# A Nanobody at the Surface of a CHC2-Type Zinc Finger Protein

An aspartate near the end of a helix is the most distinctive residue of this site. In the starting model, the binder meets it with hydrogen bonds, a salt bridge and an aromatic ring. It belongs to the target, a zinc finger CHC2-type domain-containing protein from Acidovorax carolinensis, whose sequence here may be only one domain. All structures and effects described below come from computation, not from experiment.

Target sequence: MAFDRNQLPHPEDYYRDCGLRLEGQGKWRKTCCSFCDYHTMRINVKTGAYVCTDCDASGESILDHHMELTGADEVQAAKGLGAWWHAPGASSARLEVRHGL

Starting nanobody (VHH): QVQLQESGGGLVQAGGSLRLSCAVSGIDRPLYFMYWYRQAPGKQRELVAIIYLSGRANYADSAKGRFTISRDNTKNTVYLQMDNLKPEDTAVYYCNAILRRTNYWGQGTQVTVSS

Co-folded model of the target and the binder:
């Protein structure tokens, strides 16, 4: 079985659970950068996208954020975010789970 | 230098409980995530639980309902309460933390569950 994007936490909850204080209104919020600690990261609370204008860390989703922060591959990051599950009998080459992760 | 030290392992009868601790030193900011992994003889290391800075947690299926991860951010310490232990839980348990894209591991603590 592969990761199921629909089981990812909502992006705003994810960033708040990381301890980030989200400032501003609308879908783009400003916060302290998870990577360089300057107050220069913007996050999209709808998509999970992030970009830091100081250290250039960026990604399109909370999965990307977790992967960049931890160095984990997609499988390990999905497990950490609670979005990993096995469907009965499911295993495919395109979504193959690497054993030993 | 970041250092992680596990403690609390030991020998326990099936159905018993243990509480593991992992003390973190040498950090200059809060850790966004803390992890417990375990490795049984002849098996690959597997994730047991993760805890966010906020206290939100996720668990591997084998741990759900029996194990509870928690943290004390004032002591930079993470805990794993393990209840209703089974012989299958016998493993070396490792805490893991990530700071600035670097993984730090403790040396592990042995948990042995006898029937």
């Amino acid at each position: 079985m592969a990761f199921d994007r629909n089981q990812l936490p909502h992006p705003e909850d994810y960033y708040r659970d990381c301890g980030l204080r989200l400032e501003g209104q609308g879908k783009w919020r400003k916060t302290c950068c998870s990577f360089c600690d300057y107050h220069t990261m913007r996050i999209n609370v709808k998509t999970g996208a992030y970009v830091c204008t100081d250290c250039d860390a960026s990604g399109e989703s909370i999965l990307d954020h977790h992967m960049e922060l931890t160095g984990a591959d997609e499988v390990q990051a999905a497990k950490g975010l609670g979005a990993w599950w096995h469907a009965p009998g499911a295993s495919s080459a395109r979504l193959e789970v690497r054993h030993g992760l | 230098q970041v250092q992680l030290q596990e403690s609390g392992g030991g020998l326990v009868q099936a159905g018993g409980s243990l509480r593991l601790s992992c003390a973190v030193s040498g950090i200059d900011r809060p850790l966004y995530f803390m992890y417990w992994y375990r490795q049984a003889p002849g098996k690959q290391r597997e994730l047991v639980a993760i805890i966010y800075l906020s206290g939100r947690a996720n668990y591997a299926d084998s741990a759900k309902g029996r194990f509870t991860i928690s943290r004390d951010n004032t002591k930079n310490t993470v805990y794993l309460q393990m209840d209703n232990l089974k012989p299958e839980d016998t493993a070396v348990y490792y805490c893991n933390a990530i700071l600035r894209r670097t993984n730090y591991w403790g040396q592990g603590t042995q948990v042995t569950v006898s029937s």

Residues are numbered sequentially along each chain, without an antibody numbering scheme. The aspartate is Asp17, and the target's site also takes in helical stretches around Leu69 and Gly80 and a loop running from Cys32 to Asp37. Each variant is made from the baseline, the best design up to that point, and compared with it.

## The CDR1 and CDR2 surface

In the I50H variant, predicted recognition of the target is far poorer. The binder's Ile50, in CDR2, rests against target Gly80, whereas the histidine variant yields no reliable model of the complex. Glycine leaves the backbone exposed to close approach, and a polar ring may suit that spot less well than an aliphatic side chain.

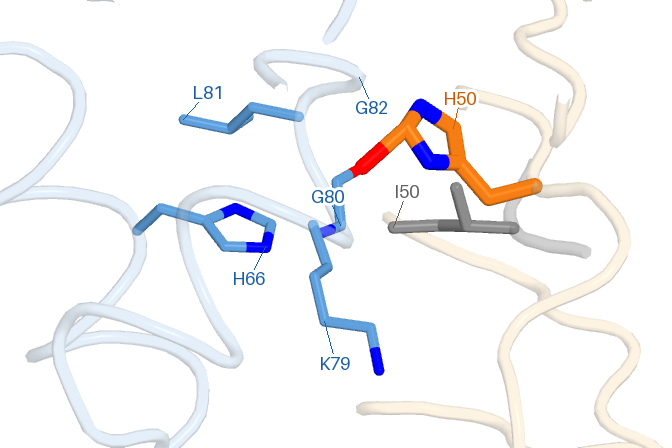
The I50H edit near target Lys79, Gly80 and Leu81, with the old side chain gray, the new one orange and target residues blue. In every panel, a dashed line is a polar contact in that particular model; a bond that most other predictions lack is treated as absent in the text.

The F33Y variant is predicted to bind much more weakly. Phe33 of CDR1 lies among target Tyr14, Cys18, His66 and Leu69, and with tyrosine there the binder cannot be placed with confidence. The only addition is a hydroxyl, which suggests that this largely nonpolar niche has little room for a polar group.

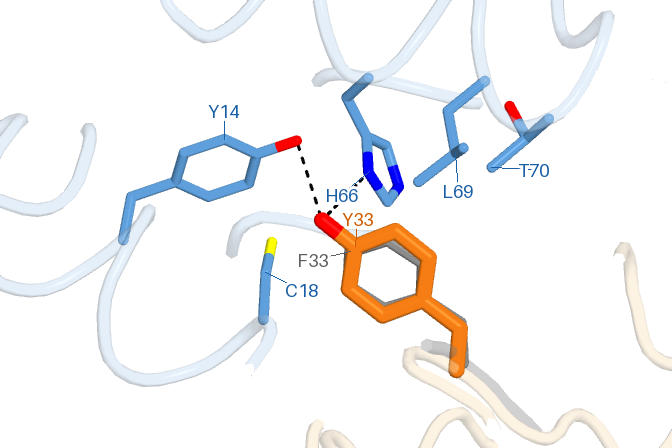
The F33Y edit among target Tyr14, Cys18, His66 and Leu69.

The Y52V change seems to hurt modelled binding severely. Tyr52 of CDR2 lays its ring against target Tyr14 and Asp17, while the valine variant has no dependable bound arrangement. A short, branched side chain probably cannot cover the same surface.

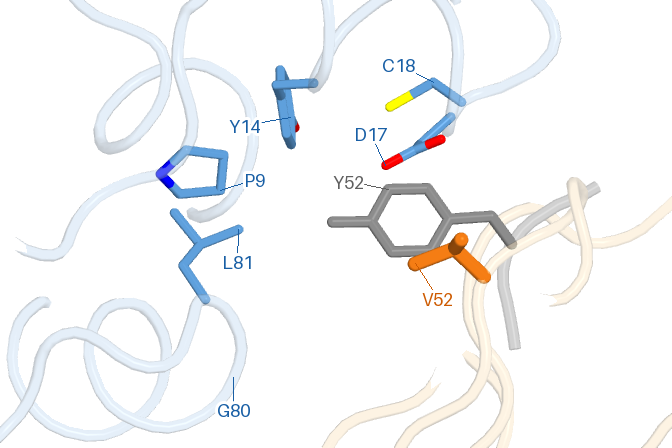
The Y52V edit beside target Tyr14, Asp17 and Cys18.

For R29L, the forecast is a large loss of binding. Arg29 of CDR1 forms a salt bridge with target Asp37, lies against it, and donates a hydrogen bond to the backbone of Ser34. Leucine can supply neither the charge nor the hydrogen bond, a plausible reason why no trustworthy complex emerges.

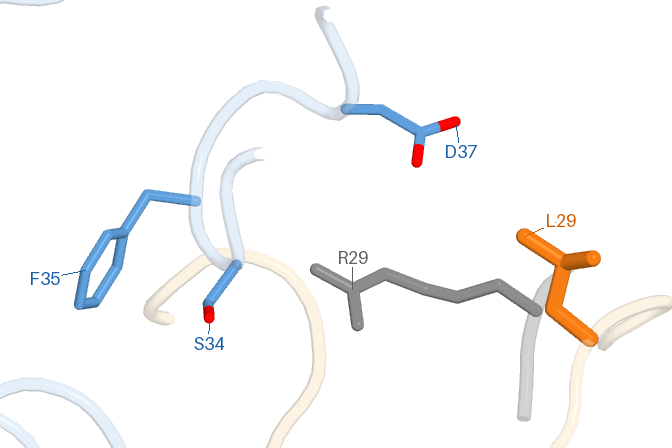
The R29L edit near target Ser34, Phe35 and Asp37.

In the Y52I variant, modelled recognition is much poorer. The binder's tyrosine is again taken away from target Tyr14 and Asp17, and again the docking is uncertain. Isoleucine is larger than valine but still lacks a flat face, so nonpolar character alone appears insufficient.

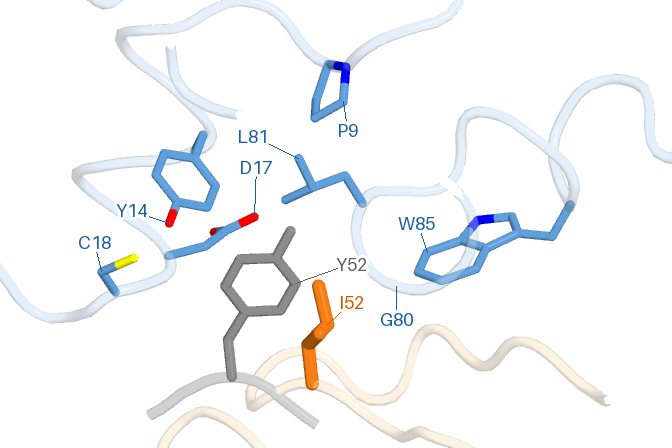
The Y52I edit beside target Tyr14, Asp17 and Cys18.

The Y32M variant is predicted to bind far better, and it becomes the baseline. Tyr32 of CDR1 touches target Cys18, Leu20, Ser34 and Leu69, and methionine retains all of these but Leu69. The gain therefore seems to lie in fit, since a slender, flexible thioether can follow a surface that a rigid ring cannot.

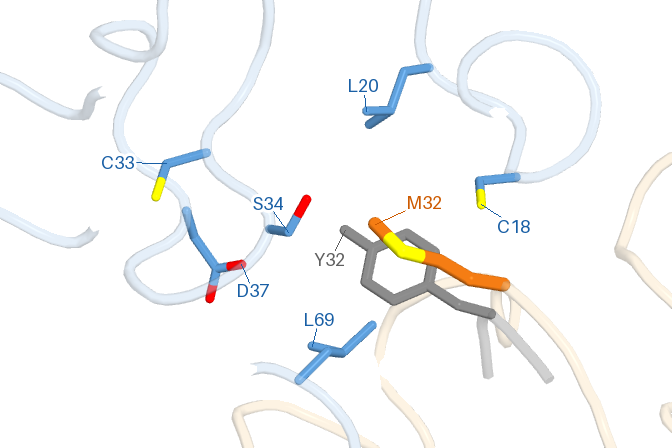
The Y32M edit among target Cys18, Leu20, Ser34 and Leu69.

The M32F change seems to do heavy damage to predicted binding. Phenylalanine keeps methionine's contacts with target Cys18, Leu20 and Ser34 and regains Leu69, reproducing the pattern of the original tyrosine. Both aromatics fare much worse than methionine, which implicates the ring more than the hydroxyl.

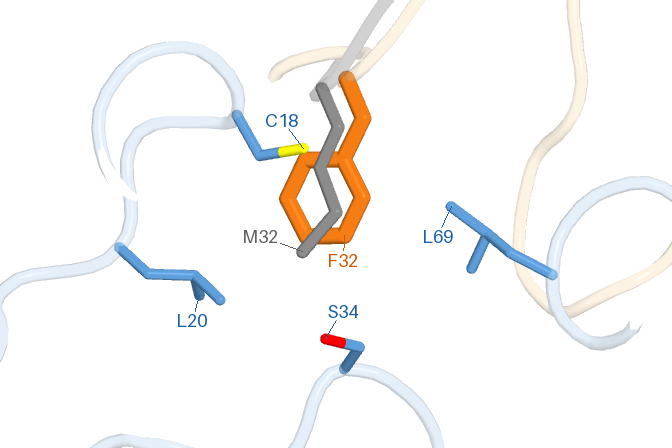
The M32F edit among target Cys18, Leu20, Ser34 and Leu69.

For Y52L, the calculation points to much weaker binding. In this baseline, the binder's Tyr52 touches target Tyr14, Asp17 and Cys18 and hydrogen bonds to the Gly80 backbone. Leucine holds only Tyr14 and Asp17, and new packing of the binder's Asn58 on target Gly80 and Leu81 does not compensate. Like valine and isoleucine, it seems to lack the ring's reach.

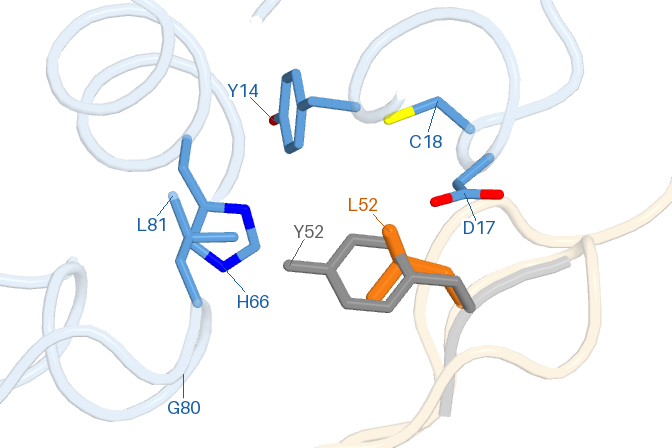
The Y52L edit near target Tyr14, Asp17, Cys18 and Gly80.

In the F33G variant, computed recognition falls sharply. The binder's Phe33 now sits against target Cys18, His66, Leu69 and Thr70, and its removal leaves no credible model of the complex. Glycine presumably empties the niche and may also loosen CDR1.

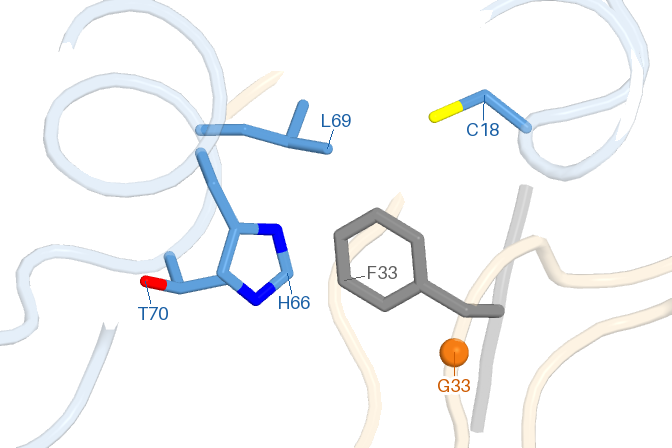
The F33G edit among target Cys18, His66, Leu69 and Thr70.

The I50H variant, remade on the Met32 baseline, is predicted to bind far worse. This time a complex can be modelled: histidine touches target Gly80, as isoleucine does, and adds a hydrogen bond to its backbone. However, the binder's framework residue Leu47 loses target Lys79. The new bond may not repay the cost of burying a polar ring and disturbing nearby packing.

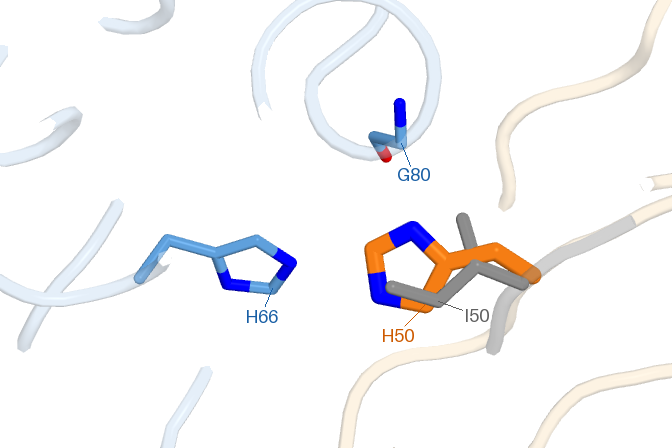
The I50H edit near target His66 and Gly80.

## The acidic residues Glu68 and Asp37

The R101H change seems to hurt predicted binding. Arg101 of CDR3 leans on target Phe35 and forms a salt bridge with Glu68, and histidine preserves only the Phe35 contact. It is shorter and mostly uncharged at neutral pH, so the missing ion pair is the likely cause.

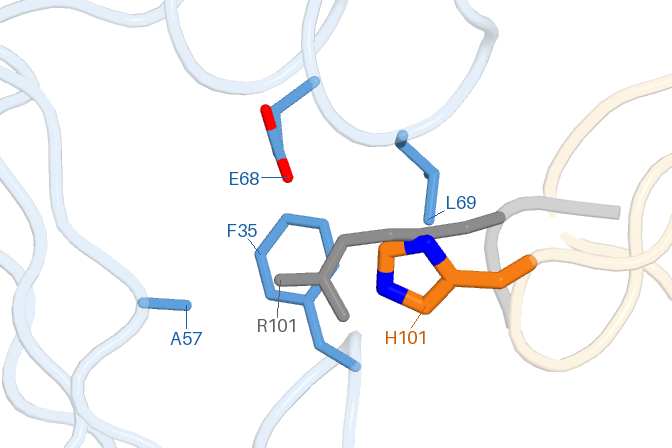
The R101H edit near target Phe35 and Glu68.

For R29D, the expectation is weaker binding. The binder's Arg29 pairs with target Asp37, whereas aspartate finds no lasting partner and puts a negative charge near another. The binder's Arg100 gains contact with target Phe35, but not to sufficient effect. Together with R29L, this suggests that the position needs a positive charge.

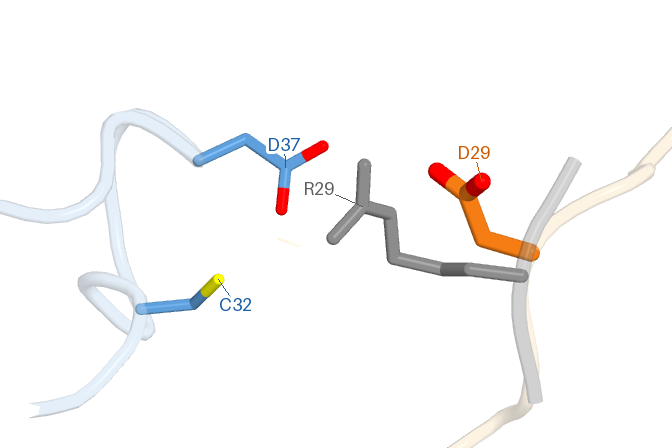
The R29D edit near target Cys32 and Asp37.

## The helix end at Asp17, Cys18 and Gly19

In the L53D variant, predicted recognition is better, and the edit joins Y32M in the baseline. Leu53 of CDR2 makes a backbone-to-backbone hydrogen bond with target Asp17 and touches Cys18. Aspartate keeps both and adds Gly19. Elsewhere in the binder, Arg29 gains a hydrogen bond to the target's Cys33 backbone, Tyr35 reaches target Gly80, and Met32 trades target Leu20 for Leu69. The carboxylate makes no salt bridge, so the benefit may come from a small resettling of the interface.

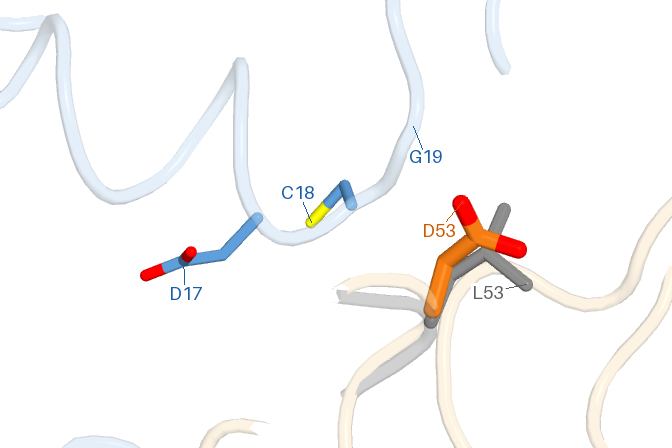
The L53D edit beside target Asp17, Cys18 and Gly19.

The D53P variant is predicted to bind less well. Proline still touches target Cys18 but gives up Gly19 and the backbone bond to Asp17, probably because it has no amide hydrogen and restricts the loop. The binder's Met32 also loses target Cys18 and Ser34, and its Arg29 loses the bond to Cys33. New contacts from binder Phe33 to target Tyr14 and binder Arg56 to target Pro9 do not offset this.

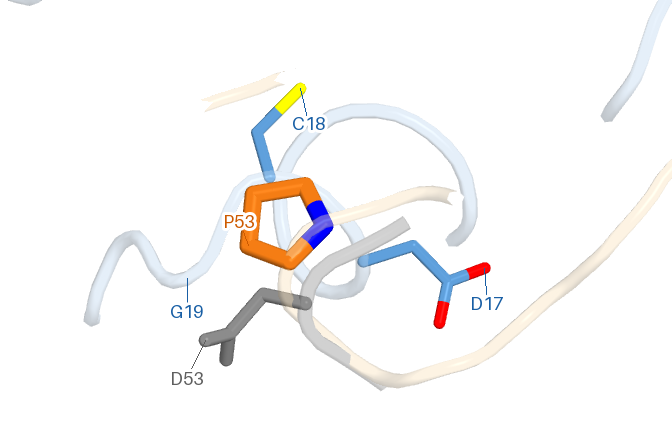
The D53P edit beside target Asp17, Cys18 and Gly19.

## The helical face from His66 to Thr70

The F33Q change seems to hurt computed binding badly. The binder's phenylalanine covers target His66, Leu69 and Thr70, while glutamine hydrogen bonds to Tyr14 and His66 and touches Cys18 and Leu69. The binder's Tyr35 shifts onto target Thr70, abandoning Gly80 and its own bond to His66, and Leu47 leaves target Lys79. With tyrosine and glycine also faring poorly, the niche appears to need a wholly nonpolar ring.

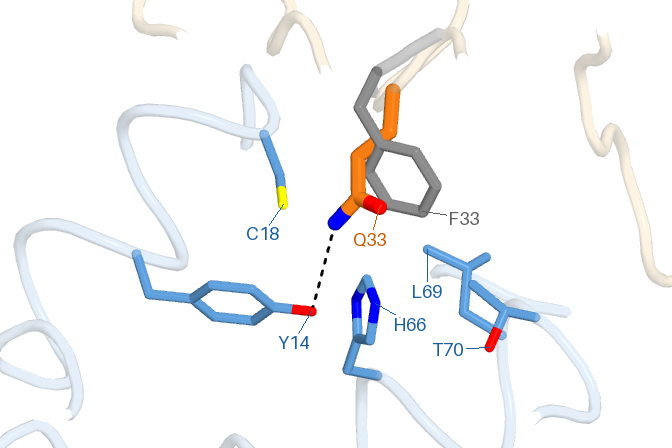
The F33Q edit among target Tyr14, Cys18, His66 and Leu69.

For I98W, the prediction is a loss of binding. Ile98 of CDR3 rests on target Leu69 and Thr70, and tryptophan retains only Thr70. The binder's Asn103 loses a hydrogen bond to the Thr70 backbone, its Tyr35 leaves target Gly80, and its Met32 returns from target Leu69 to Leu20. The indole seems the wrong shape to sit here without displacing its neighbours.

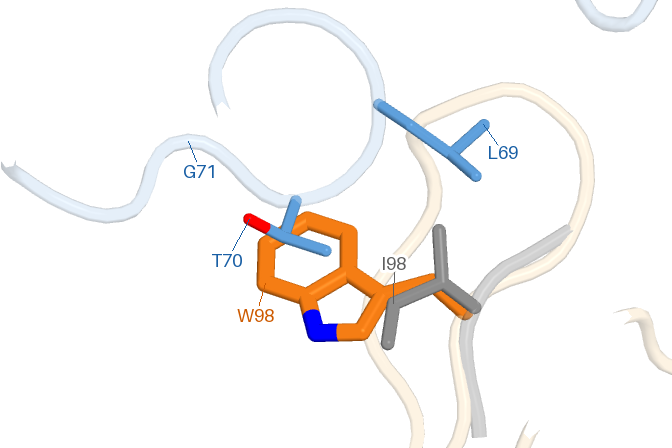
The I98W edit near target Leu69 and Thr70.

In the I98L variant, modelled recognition is far poorer. Leucine touches target Leu69 and Thr70 just as isoleucine does, yet binder residues Arg29, Met32 and Tyr35 lose their links to target Cys33, Leu69 and Gly80, respectively. Isoleucine's branching close to the backbone may help position the binder, although the contacts do not explain the size of the loss.

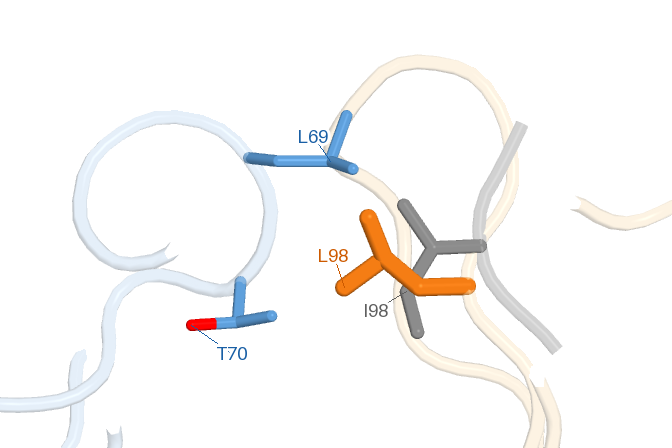
The I98L edit against target Leu69 and Thr70.

## CDR2 beside Gly80 and Leu81

The N58W variant is predicted to bind much worse. Asn58 of CDR2 hydrogen bonds to the target's Gly80 backbone and touches Gly82. Tryptophan bonds to the Lys79 backbone instead and lies over Lys79 and Gly80. The binder's Met32 regains target Leu20, but its Tyr35 loses target His66 and Gly80, and its Leu47 loses Lys79. The large ring probably claims surface that other residues use to better effect.

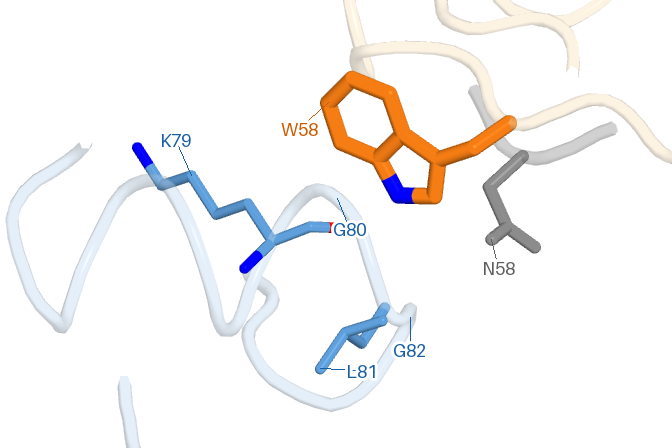
The N58W edit near target Lys79, Gly80 and Gly82.

The Y52F change seems to help predicted binding, and it is carried forward. The binder's phenylalanine keeps tyrosine's contacts with target Tyr14, Asp17 and Cys18, giving up the hydrogen bond to Gly80 and gaining Leu81. Set beside the aliphatic variants, this suggests that the ring is what matters, and that nonpolar packing serves better than the hydroxyl.

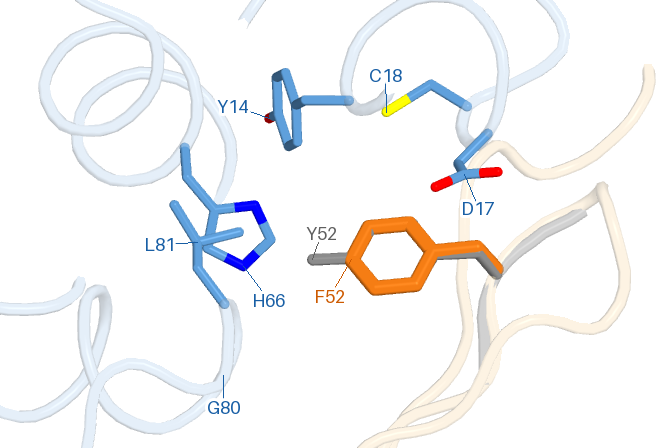
The Y52F edit near target Tyr14, Asp17, Cys18 and Leu81.

## The assembled interface

The best design overall is Y32M+L53D+Y52F. It is predicted to bind far better than the starting nanobody, and its interface is modelled with confidence.

Final nanobody: QVQLQESGGGLVQAGGSLRLSCAVSGIDRPLMFMYWYRQAPGKQRELVAIIFDSGRANYADSAKGRFTISRDNTKNTVYLQMDNLKPEDTAVYYCNAILRRTNYWGQGTQVTVSS

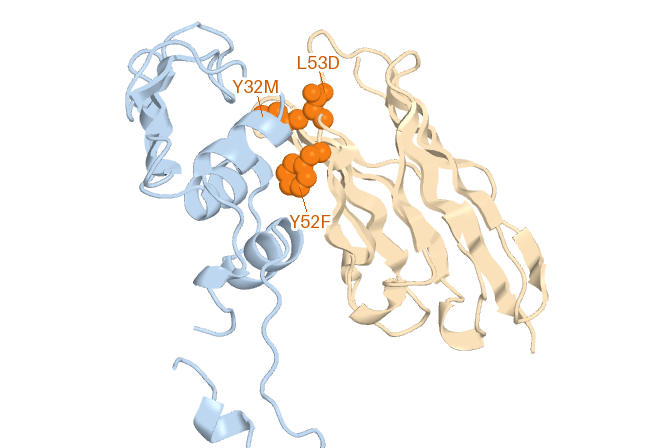
The whole final complex, with the target pale blue, the binder pale orange and the side chains that differ from the start as orange spheres.

The predictions favor a closely fitted nonpolar core against the target's Tyr14, Cys18, Leu69, Thr70, Gly80 and Leu81. On the binder, that means phenylalanine at positions 33 and 52, flexible methionine at 32, and isoleucine at 50 and 98.

Around this core, they favor arginine at binder positions 29 and 101, facing target Asp37 and Glu68, a small asparagine at 58 against the Gly80 backbone, and aspartate at 53 with its backbone bonded to target Asp17. The binder's Ser54 and Arg56 also engage Asp17, its Tyr35 bonds to His66 and its Arg100 pairs with Asp37, though no variant tests these positions.

The models disfavor aromatic rings at binder position 32, aliphatic side chains at 52, polar groups at 33 and 50, glycine at 33, proline at 53, tryptophan at 58 or 98, leucine at 98, and loss of the positive charge at 29 or 101. A new hydrogen bond that comes at the expense of neighbouring contacts is, in these predictions, a poor trade.